An arginine sits at the very end of the target sequence, offering a binder a positive charge and a long side chain to lie against. The target is an acylphosphatase from a Candidatus Beckwithbacteria bacterium, and the binder is an antibody Fv. Every structure and outcome here is a model's prediction, with no experiment behind it.

Target: MKKHLNITITGRVQGVGFRFFVKSLATKFNLSGFVKNQINGSVYLEIEGDTPNIEEFLVKIKQGPRNAKVQDFKIEEVKIKNFASFEILR

Starting design: VH: QVQLVQSGAEVKKPGASVKVSCRASGYNFTKYQMHWVRQAPGQGLEWMGWSNPLNGFTNYTQKFQGRVTLTTDTSINTAYMELSRLRPDDTAVYYCARPARISGTTATLGPWGQGTLVTVSS VL: QSVLTQPPSASGSPGQSVTISCTGTSNDVELFDFISWYQHHPGKAPKLMIYEDSKRPSGVPDRFSGSKSGNTASLTVSGLQAEDEADYYCNSEDENDRWVFGGGTKLTVL

In silico complex, binder last:
Amino acid sequence: MKKHLNITITGRVQGVGFRFFVKSLATKFNLSGFVKNQINGSVYLEIEGDTPNIEEFLVKIKQGPRNAKVQDFKIEEVKIKNFASFEILR
Amino acid sequence: QVQLVQSGAEVKKPGASVKVSCRASGYNFTKYQMHWVRQAPGQGLEWMGWSNPLNGFTNYTQKFQGRVTLTTDTSINTAYMELSRLRPDDTAVYYCARPARISGTTATLGPWGQGTLVTVSS
Amino acid sequence: QSVLTQPPSASGSPGQSVTISCTGTSNDVELFDFISWYQHHPGKAPKLMIYEDSKRPSGVPDRFSGSKSGNTASLTVSGLQAEDEADYYCNSEDENDRWVFGGGTKLTVL
Repeated sequence: MKKHLNITITGRVQGVGFRFFVKSLATKFNLSGFVKNQINGSVYLEIEGDTPNIEEFLVKIKQGPRNAKVQDFKIEEVKIKNFASFEILR
Repeated sequence: QVQLVQSGAEVKKPGASVKVSCRASGYNFTKYQMHWVRQAPGQGLEWMGWSNPLNGFTNYTQKFQGRVTLTTDTSINTAYMELSRLRPDDTAVYYCARPARISGTTATLGPWGQGTLVTVSS
Repeated sequence: QSVLTQPPSASGSPGQSVTISCTGTSNDVELFDFISWYQHHPGKAPKLMIYEDSKRPSGVPDRFSGSKSGNTASLTVSGLQAEDEADYYCNSEDENDRWVFGGGTKLTVL
């Protein structure tokens, strides 16, 4: 069963390798979508794939990479868009 | 019209510090990071770092960590680059630049400031 | 030291085409999803020529084109004109949101 989640992450999350951390995890869990830095200092991503893989992914990204400090984590479920791959955007 | 106007040329001795200003106009200053890039004579462009006027966070290249400080003053829409413990090989033109506004992205640089020549010599 | 490698120079005659390569190293930084290209004439600010690998900003002539395959990006300048004589830089980001410029290519119009 596939899901699509829109996720916004706030805190000290830019300049700490967050986008590459997310891409690494998305590849590991066979998920598609994208991640980008937002001008307001947040990281925004859309992730799509099988529910169990998304659940494992979420556990990891809530921790963030070593130098990050995650303050807030906003999740919204929306319709499947059928992304072909996972990309880092700006 | 968006403009970035930098402070004038500086001549410094080795061991001193320099602080270059970049005054922004024509856009909402806190909406965009400010980047700093330099070019030494006969060399390529070298990215130094960015500052985020909204929250004060910075990101510096490893080479300049510990010597560069990027700050902003939102009351006068101005970004600053301070480089300490200057050496002759810090002689360069220093540019400020804002992320470009292109349909669907801010992932590139422009507009740029006019550049500030900093000369370090004894 | 740059992690994006460009040839130090390129040249062509008016009306010809020149291609400038930009190759990521495998050690610390690989080419990521998007590459930008900047033109830099001495005494002026750099100008964005290509973004997102192959897109042109408004006002950039269509004789400038970009492409990327694997770990190598290319800027092609066709219909070469004297005003194209400049330095050209590729640019991307590394894994820590640090920006990286290639070493630059001096394009000479013969």

HC and LC mark the binder's heavy and light chains, each numbered sequentially; residues without a prefix belong to the target. The terminal arginine is R90, and the site also includes a loop spanning G11 to G17 and a helix carrying R19 and F20. Each variant is made from the current lead, initially the starting design, and compared with it.

## Variant 1: HC A107V

Problem: HC A107, in CDR-H3, packs against R90. What does the bulkier HC A107V do?

Solution: It is expected to be a stronger binder and becomes the current lead. The valine only grazes I39 and R90. Elsewhere, HC Q33 gains a hydrogen bond to Q14, HC F57 reaches G11, HC R101 approaches the like-charged K36, and HC L54 leaves N40. The benefit may come from this resettling of the interface.

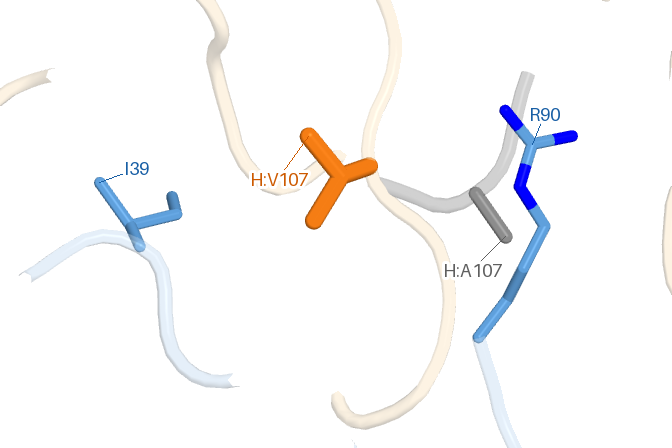
HC A107V near I39 and R90, with the old side chain gray, the new one orange and target residues blue. These views use one predicted model apiece and draw its polar contacts as dashes; the text goes by what most predictions agree on, which may be fewer bonds.

## Variant 2: LC D97N

Problem: LC D97, in CDR-L3, forms a salt bridge with R19, packs on G15, and hydrogen-bonds to N37 and the G15 backbone. How does the neutral LC D97N fare?

Solution: A far weaker binder is expected, so the current lead stays. The complex cannot be modelled with confidence, leaving no new contacts to read. Asparagine has nearly the same shape as aspartate, which points to the missing charge.

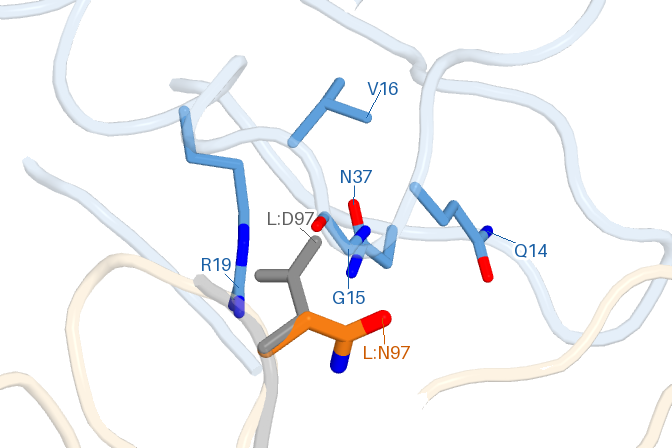
LC D97N with Q14, G15, V16, R19 and N37.

## Variant 3: LC F32E

Problem: LC F32, in CDR-L1, now just brushes F20. What follows when LC F32E trades the ring for an acid?

Solution: Expected binding is about the same, and the edit is not kept. The glutamate lightly touches K23, while HC T105 gains packing on L89. Neither side chain seems engaged enough to matter.

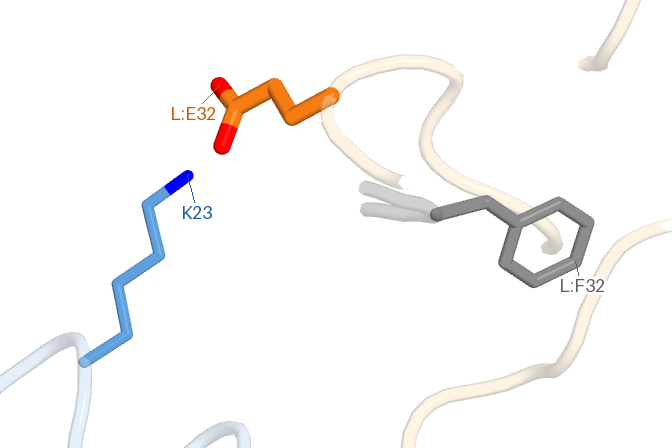
LC F32E near K23, with the old binder laid onto the new pose.

## Variant 4: LC N96F

Problem: LC N96, in CDR-L3, skims G15, V16 and G17. What happens with the aromatic LC N96F?

Solution: This variant takes over as the current lead, being expected to bind more strongly. The ring packs on V16 and G17. Glycines leave the backbone exposed, and a broad nonpolar face probably covers it better than a small amide.

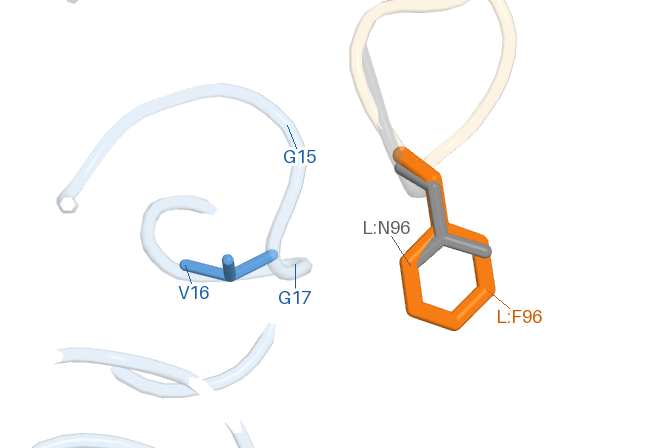
LC N96F beside G15, V16 and G17.

## Variant 5: HC F57Y + LC D33E

Problem: HC F57, in CDR-H2, rests on G11 and R12, and LC D33, in CDR-L1, grazes I88. What comes of HC F57Y + LC D33E?

Solution: The pair is expected to give a stronger binder, and both edits carry forward. The tyrosine keeps the same packing, and the glutamate makes no consistent target contact. These contacts do not explain the gain, and neither edit can be credited alone.

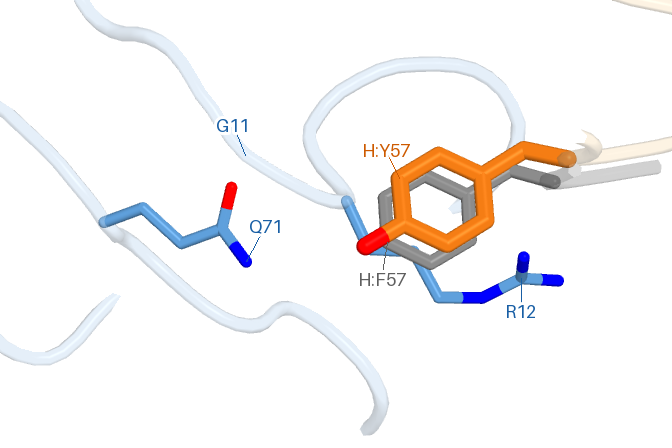
HC F57Y with G11, R12 and Q71.

## Variant 6: LC E93Y

Problem: LC E93, in CDR-L3, forms salt bridges with R19 and R90 and packs against R90. What is the effect of LC E93Y?

Solution: The variant is expected to be a far weaker binder and is dropped. Tyrosine still packs on R90, but the salt bridges vanish, as do hydrogen bonds from LC N91 to R90 and from the HC G104 backbone to K36. A neutral ring apparently cannot replace an acid between these arginines.

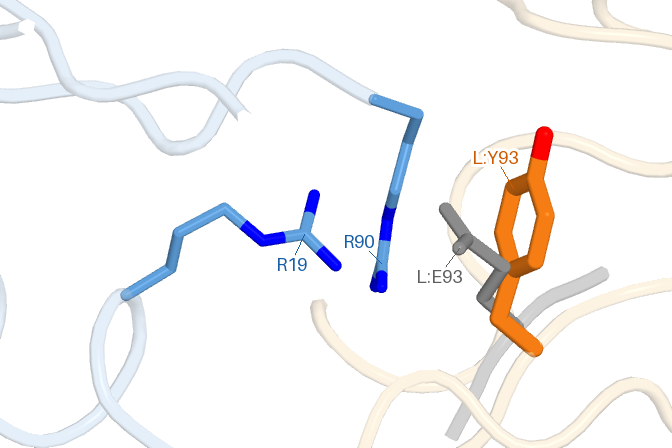
LC E93Y with R19 and R90.

## Variant 7: LC E30D + LC F96H

Problem: LC E30, in CDR-L1, packs on F20, and LC F96 covers V16 and G17. How does LC E30D + LC F96H compare?

Solution: The expectation is a weaker binder, so neither edit stays. The shorter aspartate only skims F20 and K23, and the more polar histidine packs on V16 but not G17. Although LC F34 gains packing on L89, reduced coverage at either edited position could explain the decline.

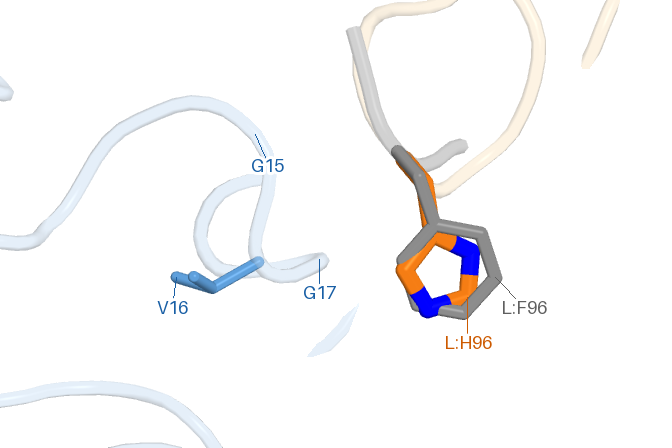
LC F96H beside G15, V16 and G17.

## Variant 8: LC S92G

Problem: LC S92, in CDR-L3, hydrogen-bonds to R90 through its own backbone. What does removing the side chain with LC S92G do?

Solution: It is expected to be neither a stronger nor a weaker binder, and the current lead is unchanged. Glycine makes only glancing contact with R90, while LC F34 packs on L89. The lost bond may be minor, or offset by that packing.

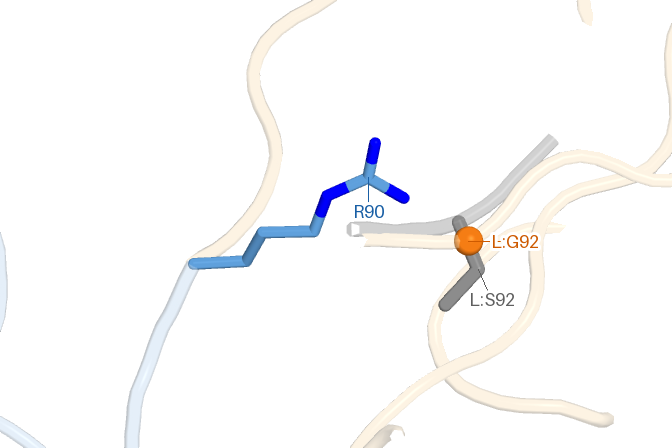
LC S92G next to R90.

## Variant 9: LC E95Q + LC F96N

Problem: LC E95, in CDR-L3, lies against F20, and its neighbour LC F96 against V16 and G17. What results from LC E95Q + LC F96N?

Solution: Together they are expected to make a weaker binder, and both are set aside. Glutamine still packs on F20, but asparagine merely brushes G15, V16 and G17. New contacts do appear: HC V107 with R90, LC F34 with L89, and a salt bridge from LC E33 to K23. Given variant 4, losing the ring is the likely cost, though the glutamine's share is unknown.

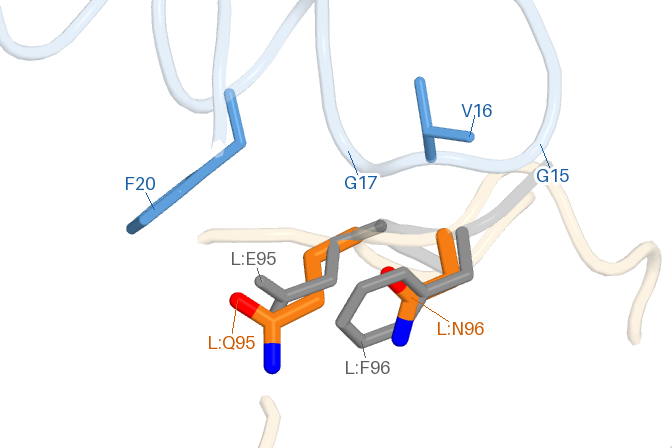
LC E95Q + LC F96N with G15, V16, G17 and F20.

## Variant 10: HC Y32L

Problem: HC Y32, in CDR-H1, packs on I39. How does the aliphatic HC Y32L perform there?

Solution: Leucine is expected to yield a weaker binder, so tyrosine remains. The I39 packing persists, and the contacts offer no clear explanation. Perhaps the ring fits better or supports its own loop.

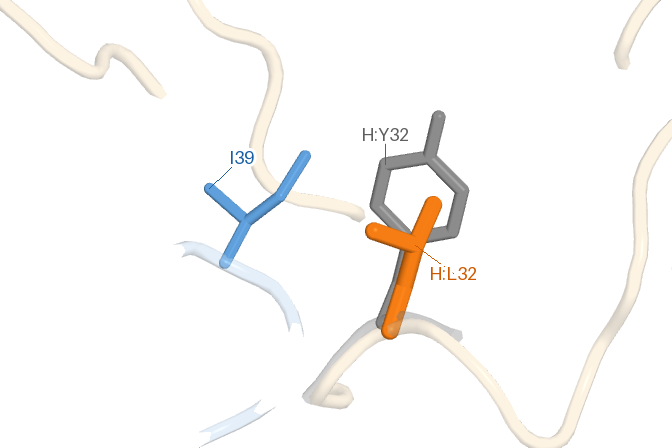
HC Y32L against I39.

## Variant 11: LC E93W

Problem: LC E93 pairs with R19 and R90. What happens when LC E93W puts a large indole ring there?

Solution: A far weaker binder is expected, and the glutamate stays. Tryptophan packs on R90 and hydrogen-bonds to it through the binder's backbone, but the salt bridges and the LC N91 bond to R90 are gone. As with tyrosine, lost charge is the likely cause, possibly compounded by bulk.

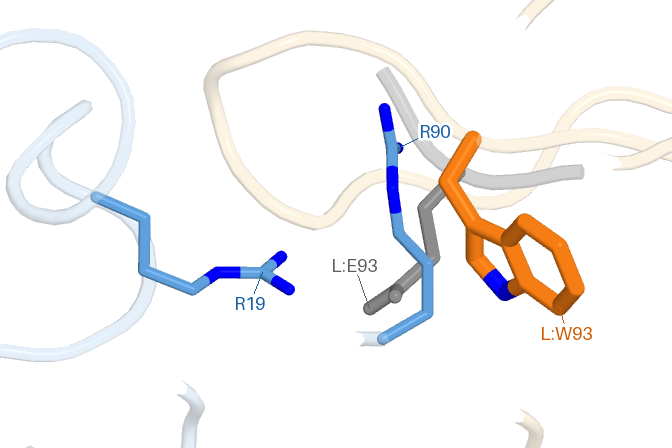
LC E93W with R19 and R90.

## Variant 12: LC D97S

Problem: LC D97 engages G15, R19 and N37. How does the small, polar LC D97S fare?

Solution: This variant is expected to be a far weaker binder and is discarded. Serine keeps the N37 hydrogen bond but loses G15 and R19. HC N52 gains a hydrogen bond to the N40 backbone and LC F96 reaches G15, without making up the loss. With asparagine also faring poorly, polarity without charge seems insufficient.

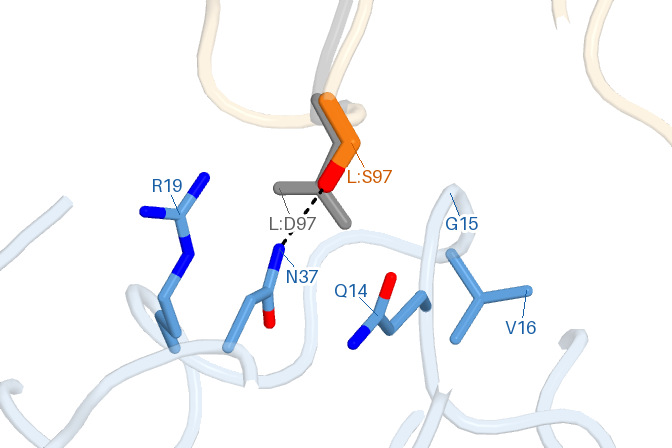
LC D97S with Q14, G15, V16, R19 and N37.

## Variant 13: LC W99Y

Problem: LC W99, in CDR-L3, has only slight contact with R90. What does the smaller ring of LC W99Y change?

Solution: The current lead holds, since the variant is expected to be a weaker binder. Tyrosine has no lasting target contact, and LC F34 now packs on R90. In CDR-H3, HC G104 loses its backbone bond to K36, HC R101 is no longer near K36, and HC T105 leaves L89. The tryptophan may therefore help position that loop.

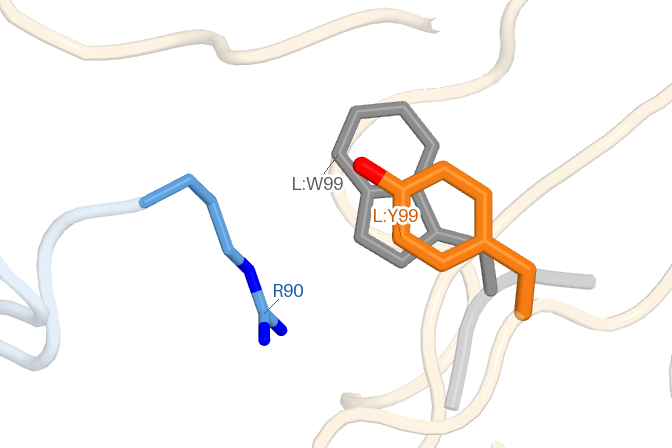
LC W99Y near R90.

## Variant 14: HC T105E

Problem: HC T105, in CDR-H3, packs on L89 and shares a backbone-to-backbone hydrogen bond with R90. What follows from HC T105E?

Solution: It is expected to be a stronger binder and becomes the current lead. The glutamate only grazes R90, and the HC G104 bond to K36 disappears. However, HC R101 now packs on I39, HC V107 on R90 and LC F96 on G15. That added packing may explain the gain, perhaps helped by an acid near a basic surface.

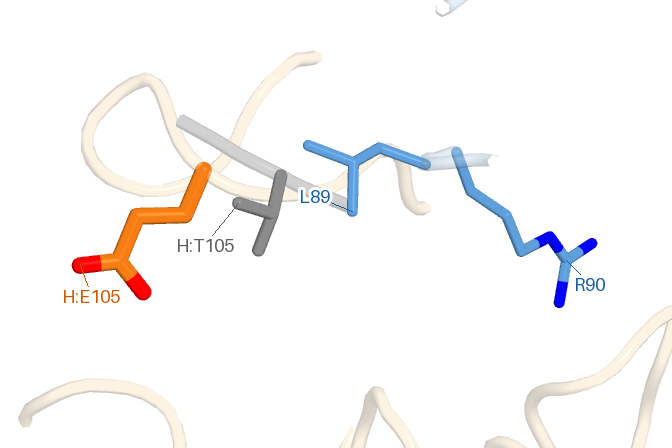
HC T105E with L89 and R90.

## Variant 15: LC E95G

Problem: LC E95 packs on F20. What happens when LC E95G removes its side chain?

Solution: Here a weaker binder is expected, and the edit is not adopted. Glycine just skims G17 and F20, and LC F96 loses its packing on G15. The glutamate's carbon chain probably supplies useful surface, and glycine may also loosen the loop.

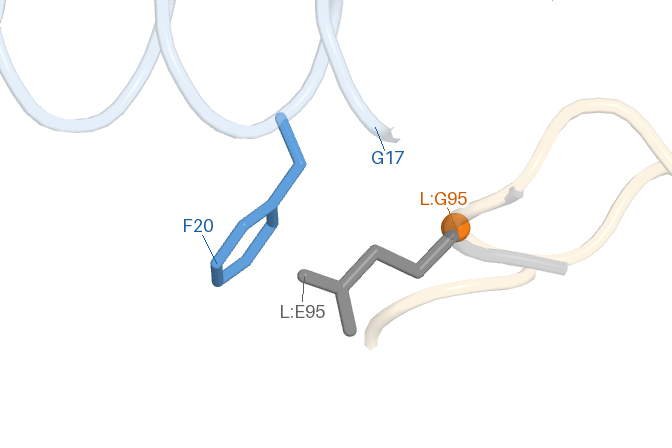
LC E95G near G17 and F20.

## Variant 16: HC R101E

Problem: HC R101, in CDR-H3, packs on I39 and hydrogen-bonds to the backbones of N37 and R90, while sitting near the like-charged K36. What does reversing its charge with HC R101E do?

Solution: The reversal is expected to give a weaker binder, so arginine stays. Glutamate keeps the I39 packing but loses the backbone bonds. HC E105 gains a backbone hydrogen bond to K36, and LC E30 leaves F20. Arginine's ability to donate hydrogen bonds appears to outweigh any repulsion from K36.

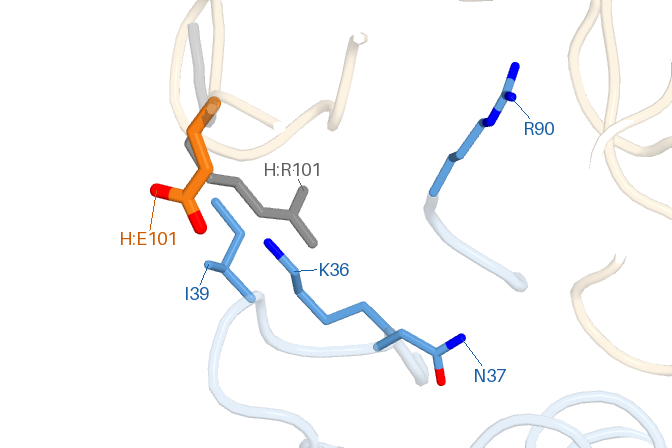
HC R101E with K36, N37, I39 and R90.

## What this target wants

The best design overall is variant 14, which is expected to be a far stronger binder than the starting design. It carries HC F57Y + HC T105E + HC A107V + LC D33E + LC N96F.

Final design: VH: QVQLVQSGAEVKKPGASVKVSCRASGYNFTKYQMHWVRQAPGQGLEWMGWSNPLNGYTNYTQKFQGRVTLTTDTSINTAYMELSRLRPDDTAVYYCARPARISGETVTLGPWGQGTLVTVSS VL: QSVLTQPPSASGSPGQSVTISCTGTSNDVELFEFISWYQHHPGKAPKLMIYEDSKRPSGVPDRFSGSKSGNTASLTVSGLQAEDEADYYCNSEDEFDRWVFGGGTKLTVL

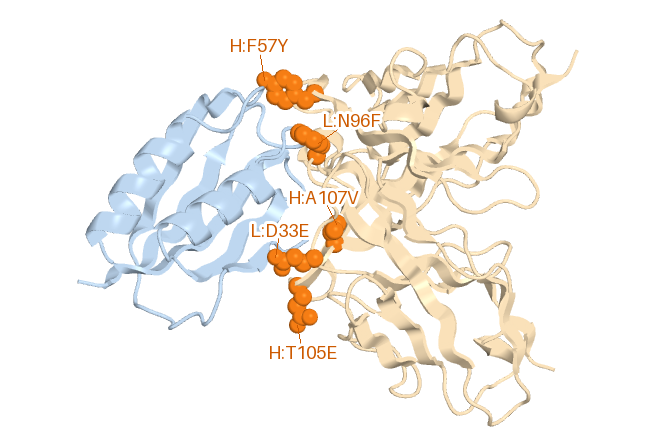
The whole final complex, with the target pale blue, the binder pale orange and side chains that differ from the start as orange spheres.

Above all, the predictions favor acids facing the target's arginines: LC E93 pairs with R19 and R90, and LC D97 pairs with R19 while bonding to G15 and N37. Every neutral replacement tried at these positions brings a large predicted loss.

Around that core, they favor a nonpolar ring at LC 96 over G15, V16 and G17, a side chain long enough to reach F20 at LC 95, and tyrosine over leucine at HC 32 against I39. In CDR-H3, they prefer valine at HC 107, glutamate at HC 105 and arginine at HC 101, which bonds to the target's backbone. LC 32 and LC 92 tolerate the edits tried.

The predictions argue against shrinking LC W99 merely because it makes little contact, and against reversing a charge merely because a like charge is nearby. Both side chains seem to do work that those simple rules overlook.